Swapping side chains on a minibinder for a WG repeat-containing protein

The target was a WG repeat-containing protein from a Rikenellaceae bacterium, or possibly one domain of it.

Target sequence: MKRSIFIIAAVAVMTSCTTGLYPSNIASYGSVNPLTTSIGENLTVTEDPATGLYGYLNNLGLWAIAPQFTYAQSFSDGLAIVKIGNRYGAIDVAAKVVIKPVFESSLDVASARRSIVKGRLPGIELWVTEDPATELYGYLNHYGDWAIAPIYPDAKSFDNDGYAVVKSPEGGWGVINRAAEWVIAPNFESSLDASSALRRLTR

Starting minibinder, 77 residues: MKMPPAEQARDAAQRRSLELVAESAKREIRRLERELETAGGERGAQIREEIDRLSEQLEQVEDALDVLRRREREDAA

This is the structural model for those sequences.
């Protein structure tokens, strides 16, 4: 049983207007059947004018996924980007959450969707994200799970070589790799100084 | 299986052009998402439609970039 407690709680809050604790009606459509796949491809993102929330109509004009999202996009590659509260995630045609709604922008979710569709391993691409509970930064994988726990007071995106400039919990800026191991010790007073040191090492 | 130099140069120029298109689309999507936080009604619907259009364009551009970047890595090997 794959679920996140915070995702389930978020879905429960978002279902106040249409359905039960979470959107499960697409699962009852028999989601992996080849005959029902074309129905999923024809799902139309639609705003319910009574609530201002988005759902998806099937080709009969019936709600296949009840209105429950504050923003939603059309399906692409079998995933649709949706907004729950202030955060973005993605669902499949059965309305199952595939990318947890923890990303700050639809762009990050689109990038995560590409990583999944291409079959990349989780943790190859990482998204710097602030944990709203602690205001500390960490790095999410393409499912929206913490690949690097949010322990940094400030942090930058990973570069193409797999290095990121971060501020240590103890103070000072340094550079980590994807395993969160220090490549440059966190002894610099600014992120710019740490970045300059990284460039000298990788030139 | 390396490409001739003229084809490598053409691919590199196309990659740079597509990278500019992708970055422009990303900037506009971020701007529109910020505007959407305070917009409603017809303006909000227009913004959502534009984000959808740009997102589709960006996916196509990123697919093309993936092909070109793979070719360049294969030629460098």
């Amino acid at each position: 049983m794959k679920r996140s407690i915070f995702i389930i709680a978020a879905v429960a809050v978002m279902t106040s207007c249409t359905t039960g604790l979470y959107p499960s009606n697409i699962a009852s459509y028999g989601s992996v059947n080849p005959l029902t796949t074309s129905i999923g491809e024809n799902l139309t993102v639609t705003e319910d004018p009574a609530t201002g929330l988005y759902g998806y109509l099937n080709n009969l004009g019936l709600w296949a996924i009840a209105p429950q999202f504050t923003y939603a996009q059309s399906f692409s590659d079998g995933l649709a980007i949706v907004k729950i509260g202030n955060r973005y995630g993605a669902i499949d045609v059965a309305a199952k959450v595939v990318i947890k709604p923890v990303f700050e922008s639809s762009l990050d979710v689109a990038s995560a969707r590409r990583s999944i569709v291409k079959g990349r391993l989780p943790g190859i691409e990482l998204w710097v994200t602030e944990d709203p509970a602690t205001e500390l930064y960490g790095y999410l994988n393409h499912y929206g799970d913490w690949a690097i726990a949010p322990i940094y007071p400030d942090a930058k995106s990973f570069d193409n070589d797999g290095y990121a400039v971060v501020k240590s919990p103890e103070g000072g800026w340094g550079v980590i790799n994807r395993a969160a191991e220090w490549v440059i010790a966190p002894n610099f007073e600014s992120s710019l100084d740490a970045s300059s040191a990284l460039r000298r090492l990788t030139r | 299986m390396k490409m001739p130099p003229a084809e490598q140069a053409r691919d590199a120029a196309q990659r740079r052009s597509l990278e500019l298109v992708a970055e422009s689309a990303k900037r506009e999507i971020r701007r529109l998402e910020r505007e959407l936080e305070t917009a409603g009604g017809e303006r909000g619907a227009q913004i959502r439609e534009e984000i959808d259009r740009l997102s589709e364009q960006l996916e196509q551009v990123e697919d093309a970039l993936d092909v070109l970047r793979r070719r360049e890595r294969e030629d460098a090997a």

The design began with two helices against the target. On helix 1, K26, I29 and R30 lay against target L107, E33 hydrogen-bonded to target S105 and S106, and L36 touched target Y71. On helix 2, R48, I51 and D52 gathered around that same tyrosine, while E59 and D66 formed salt bridges with the target's R113, R114 and K118.

Every structure and binding effect here was computed, so each is a plausible estimate rather than a measurement. Each round made swaps in the incumbent, the best design up to that point.

Round 1. D52T, on helix 2, came out far ahead in the prediction and became the incumbent. Both aspartate and threonine hydrogen-bonded to target Y71, so the contacts did not explain the gain. A neutral side chain may have been easier to shield from water beside an aromatic ring.

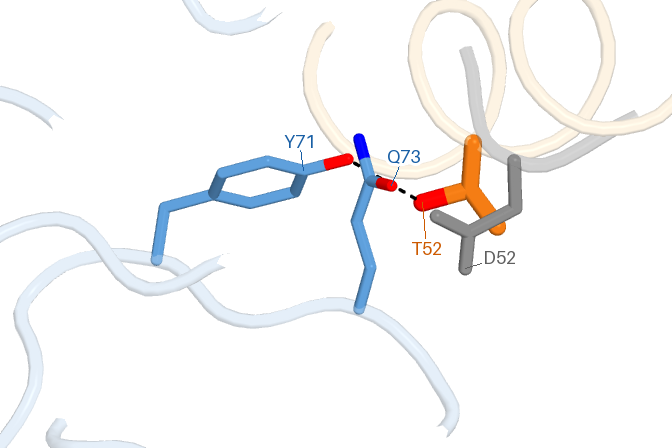
D52T beside target Y71 and Q73, with the old side chain gray, the new one orange and target residues blue. Here and below, any dashes link polar atoms that lie close in one sampled model; the discussion ignores those that don't recur across predictions.

Round 2. A45R and E62M, both on helix 2, were together predicted to strengthen binding and were carried forward. Position 45 had no lasting target contact before or after. Methionine, like the glutamate it replaced, rested against target R114, whose hydrocarbon stem can suit a nonpolar neighbor. Neither swap could be credited alone.

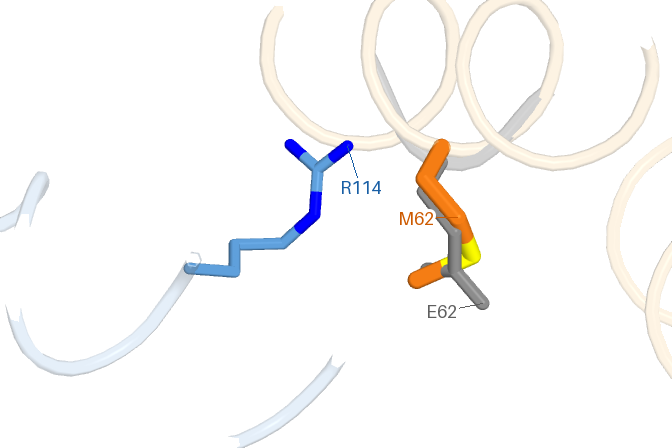
E62M with target R114.

Round 3. E28Q left predicted binding about level and was not kept. Neither side chain at this helix 1 position consistently reached the target, which probably explains why removing the charge mattered little.

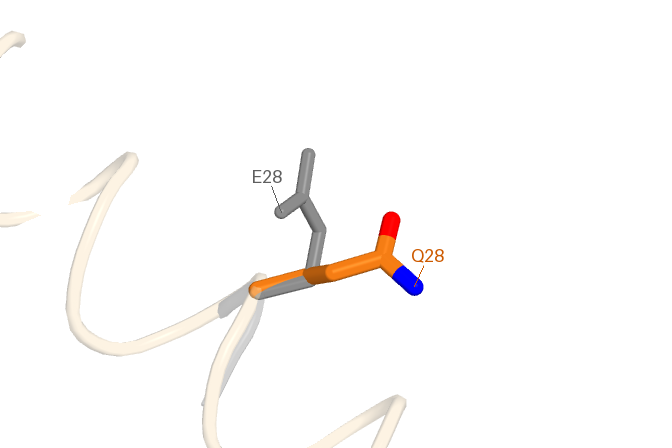
E28Q, with no target residue near enough to draw.

Round 4. E33A fell far behind in the prediction. The glutamate had leaned on target Y88 and S105 and hydrogen-bonded to S105 and S106, including the backbone of S106. A methyl group cannot make those bonds, and the variant could not be placed reliably on the target.

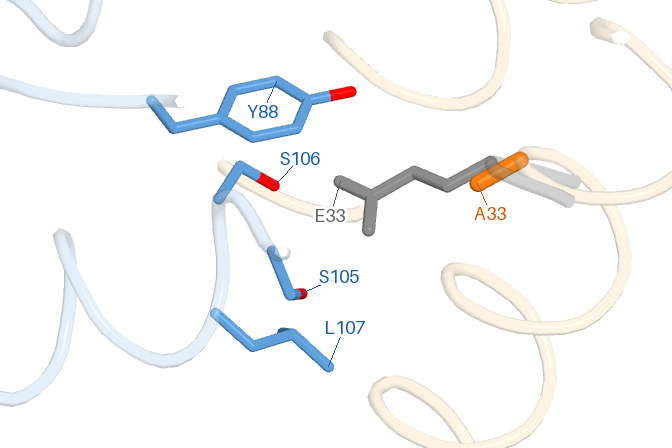
E33A laid onto the earlier design's pose, with target Y88, S105, S106 and L107.

Round 5. With R30Y, the prediction was essentially unchanged, and the incumbent stayed. Arginine had lain against target L107, whereas tyrosine met target S105, and binder R34 gained a hydrogen bond to the backbone of target E104. The new contacts apparently just offset the old one.

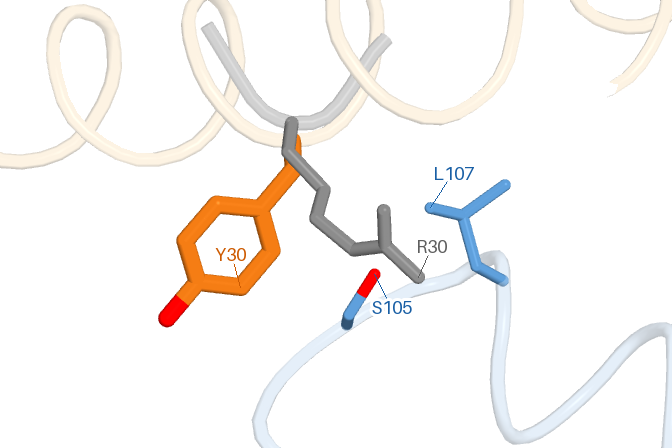
R30Y with target S105 and L107.

Round 6. E33R was predicted to weaken binding greatly. No dependable binding arrangement emerged. Arginine is long and polar, but it donates hydrogen bonds where glutamate accepts them, a likely mismatch for the target's serine hydroxyls and backbone.

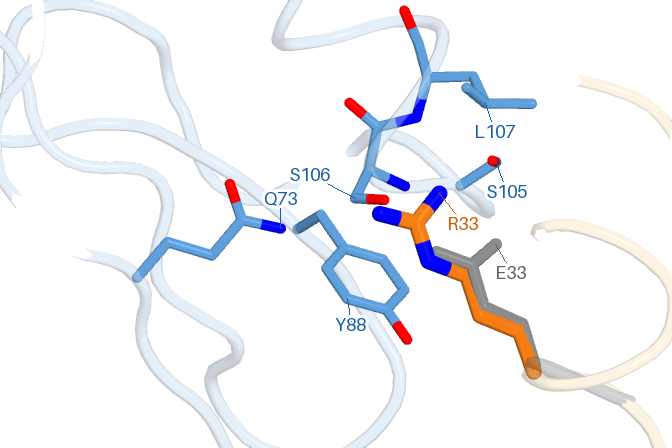
E33R laid onto the earlier design's pose, with target Q73, Y88 and S105 to L107.

Round 7. The pair E33D and E59Q came out far behind in the prediction. One swap shortened the acid facing the target serines, and the other neutralized the helix 2 partner of target R113 and R114. The binder's placement became uncertain, and this round could not separate the two effects.

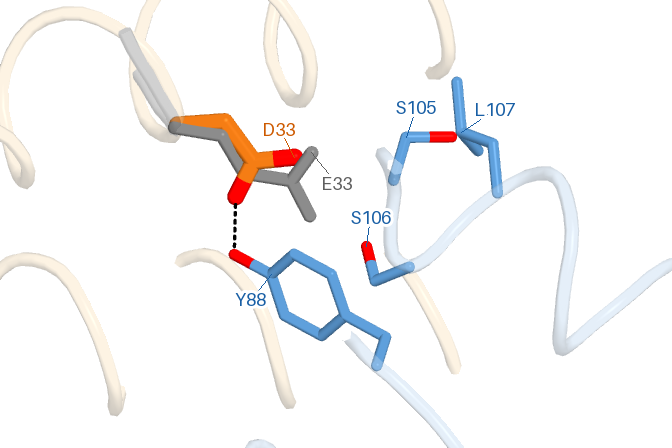
E33D with target Y88, S105, S106 and L107.

Round 8. E33D alone also brought a large predicted weakening of binding. Aspartate touched and hydrogen-bonded to target Y88 but lost the bonds to both serines. It kept the charge while being one carbon shorter, so reach appeared to matter. This swap was enough for a loss like that of round 7, leaving the cost of E59Q unknown.

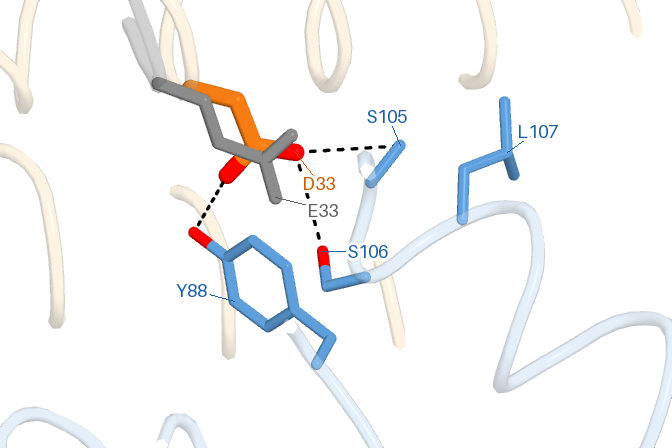
The single swap E33D with target Y88 and S105 to L107.

Round 9. E33S trailed far behind the incumbent in the prediction. The variant found no trustworthy position on the target. Serine can hydrogen-bond, but it is short and uncharged, and presumably could not stand in for glutamate's outstretched carboxylate.

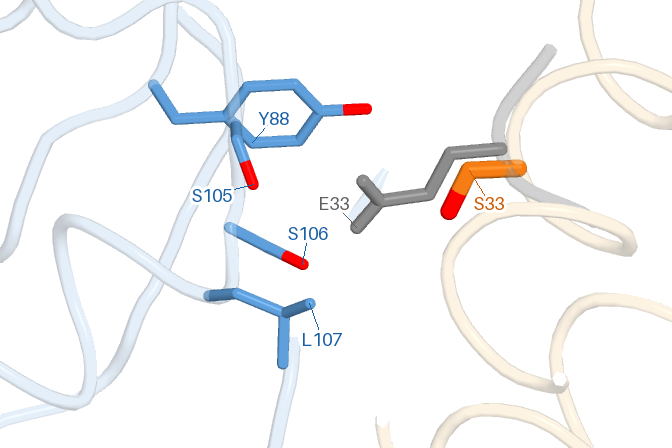
E33S with target Y88, S105, S106 and L107.

Round 10. S55P, within helix 2, was predicted to weaken binding sharply. Serine's hydrogen bond to target Q73 gave way to simple contact, and the binder shifted. Its E33 lost target S105 and the S106 backbone and bonded to target Y71, while its E56 bonded to target S74. Proline lacks the backbone NH that a helix uses, so distortion may have spread the damage.

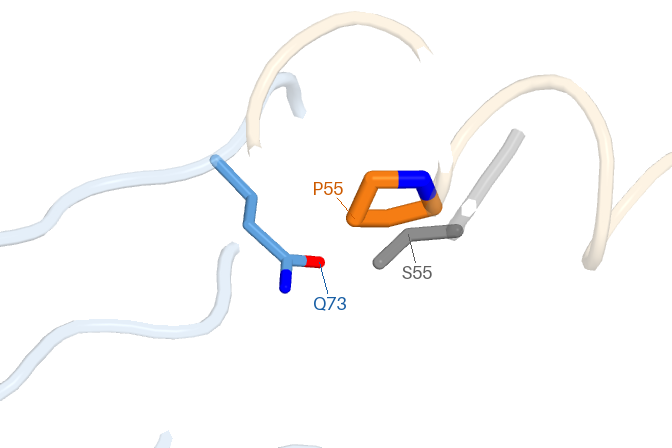
S55P with target Q73.

Round 11. I51F, on helix 2, came out about even in the prediction and was dropped. Isoleucine had touched target Y71, and the larger ring also reached target Y88 and S106. Extra contact did not in itself make a better design.

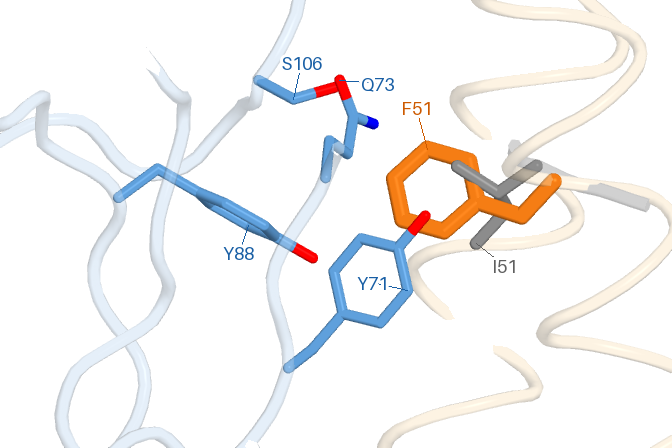
I51F with target Y71, Q73, Y88 and S106.

Round 12. R48W came out ahead in the prediction and became the incumbent. Arginine had lain against target Y54 and Y71, hydrogen-bonding to Y54. Tryptophan instead covered target Y71, A72, Q73 and Y88 and hydrogen-bonded to the backbone of A72. Binder L36 regained contact with Y71, while binder I51 and T52 lost theirs. A broad ring carrying an NH donor seemed to suit this patch of tyrosines and accessible backbone.

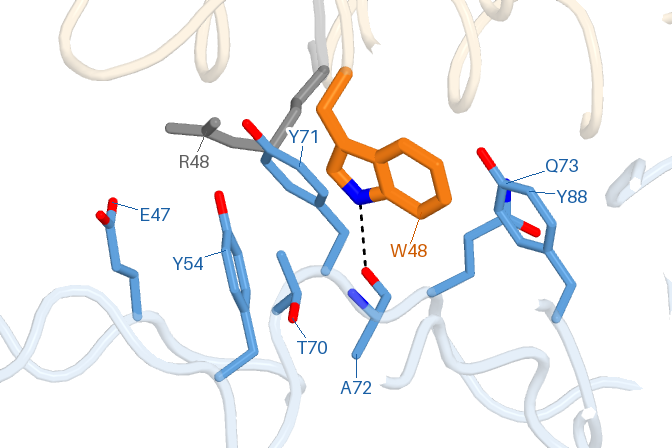
R48W with target Y54, Y71, A72, Q73 and Y88 among its neighbors.

Round 13. I51L made no real difference to predicted binding and was not adopted. With binder W48 in place, isoleucine only grazed target Q73 and S106, and leucine did the same, so the change in branching had little to act on.

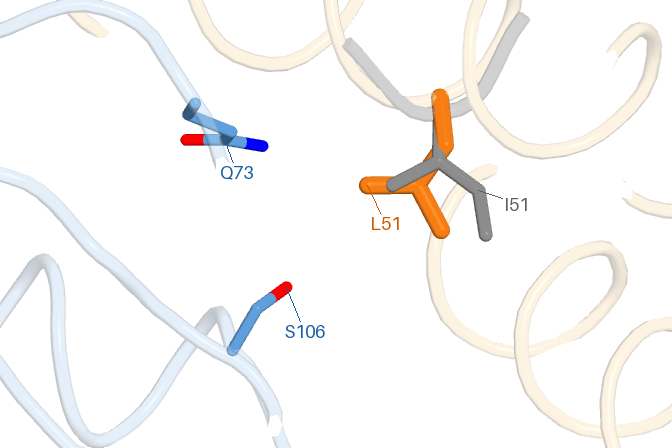
I51L with target Q73 and S106.

Round 14. I51V tied with the incumbent in the prediction and was set aside. The smaller valine brushed the same two target residues. Position 51 thus appeared to accept various hydrophobic side chains without rewarding any.

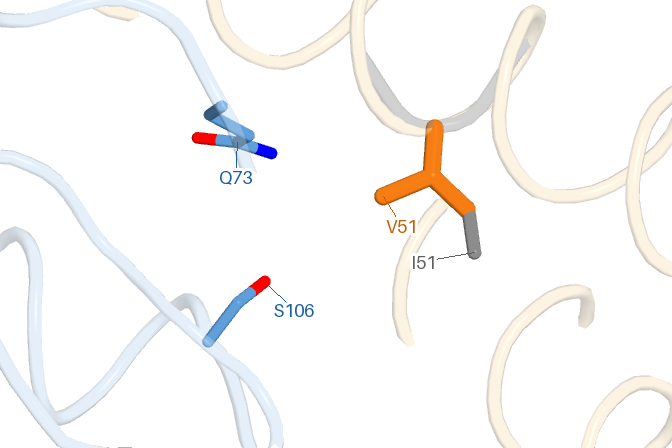
I51V with target Q73 and S106.

Round 15. Together, W48F and M62Q were predicted to weaken binding greatly. Phenylalanine, which has no ring NH, lost the bond to target A72 and settled against target Y54, T70 and Y71. Binder L36 left Y71, and a salt bridge that the incumbent's R45 made with target E47 broke. Glutamine still rested on target R114. The contact changes pointed toward position 48, but neither swap was isolated.

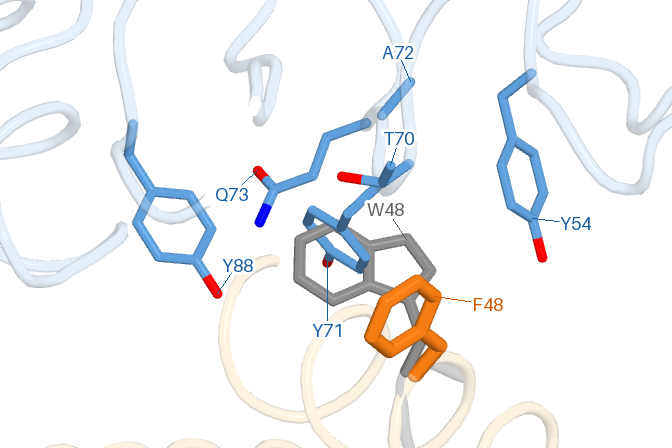
W48F with target Y54, T70 to Q73 and Y88.

Round 16. W48V came out behind in the prediction. Valine reached only target Y54 and Y71, giving up A72, Q73 and Y88. Binder I51 returned to Y71 as L36 left it, and binder R45 pressed against target E47. These adjustments apparently could not replace tryptophan's breadth and hydrogen bond.

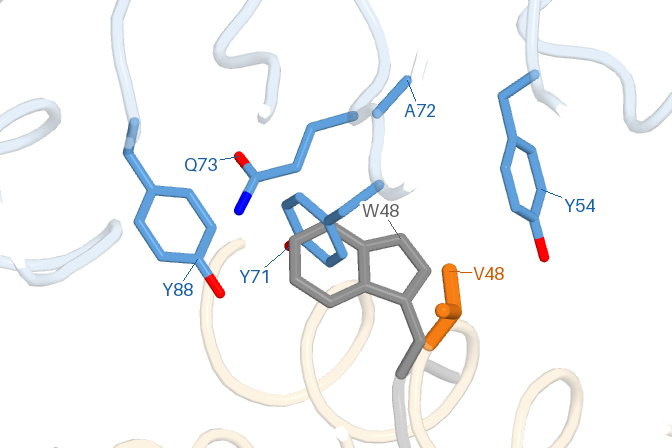
W48V with target Y54, Y71, A72, Q73 and Y88.

Round 17. G44Y, on helix 2, was predicted to weaken binding. Glycine had only skimmed target Y71, while tyrosine lay against target T70 and hydrogen-bonded to its backbone. However, binder W48 moved from target A72, Q73 and Y88 to target V45 and Y54, and binder I51 met Y71. The added bulk probably displaced the tryptophan from its better seat.

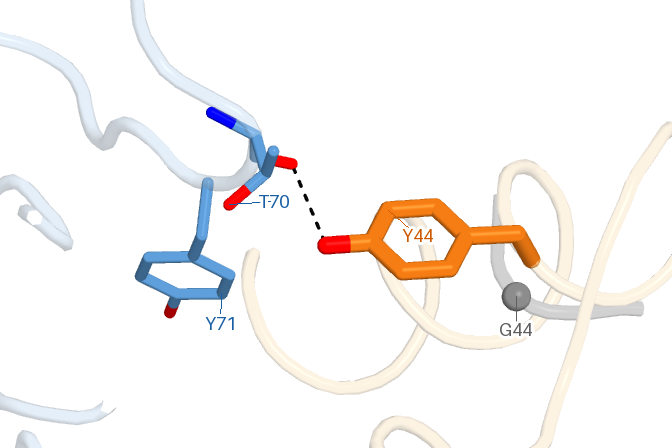
G44Y with target T70 and Y71.

Round 18. R30P combined with D63G finished far behind in the prediction. Proline still touched target L107, but glycine gave up aspartate's salt bridge to target R114. Binder W48 again left target A72, Q73 and Y88, this time for Y54. Both new residues tend to destabilize helices, and their shares of the loss could not be separated.

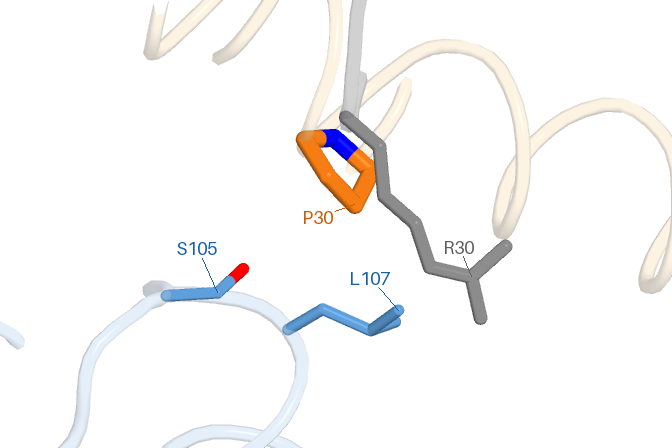
R30P with target S105 and L107.

The best design overall was the incumbent from round 12, carrying A45R, R48W, D52T and E62M. It came out far ahead of the start in the prediction, with a confidently modelled interface.

Final sequence: MKMPPAEQARDAAQRRSLELVAESAKREIRRLERELETAGGERGRQIWEEITRLSEQLEQVMDALDVLRRREREDAA

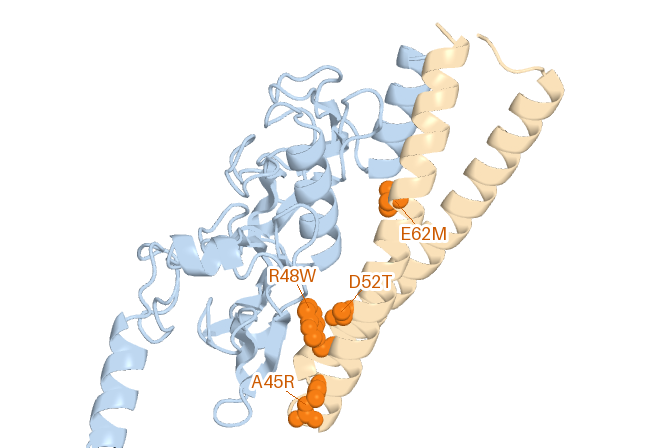
The final complex, with the target pale blue, the binder pale orange and side chains that differ from the start as orange spheres.

For this target, the predictions favored two anchors on the binder: glutamate at 33, long enough to accept hydrogen bonds from target S105 and S106, and tryptophan at 48, spanning target Y71, A72, Q73 and Y88. They also strongly preferred threonine to aspartate at 52, although its hydrogen bond did not survive into the final design.

Around these, the favored design laid binder K26, I29 and R30 against target L107 and binder L36 against Y71, and paired binder S55 with target Q73 and binder R45 with target E47. The target's basic R113, R114 and K118 were met by the binder's acidic E59, D63 and D66, with M62 alongside. Most of these supporting contacts were never tested singly. Binder positions 28 and 51 tolerated the swaps tried, as did 30 with tyrosine. The predictions argued against shortening or reversing the charge of E33, shrinking W48, adding bulk at 44, and introducing helix-breaking residues along the binding face.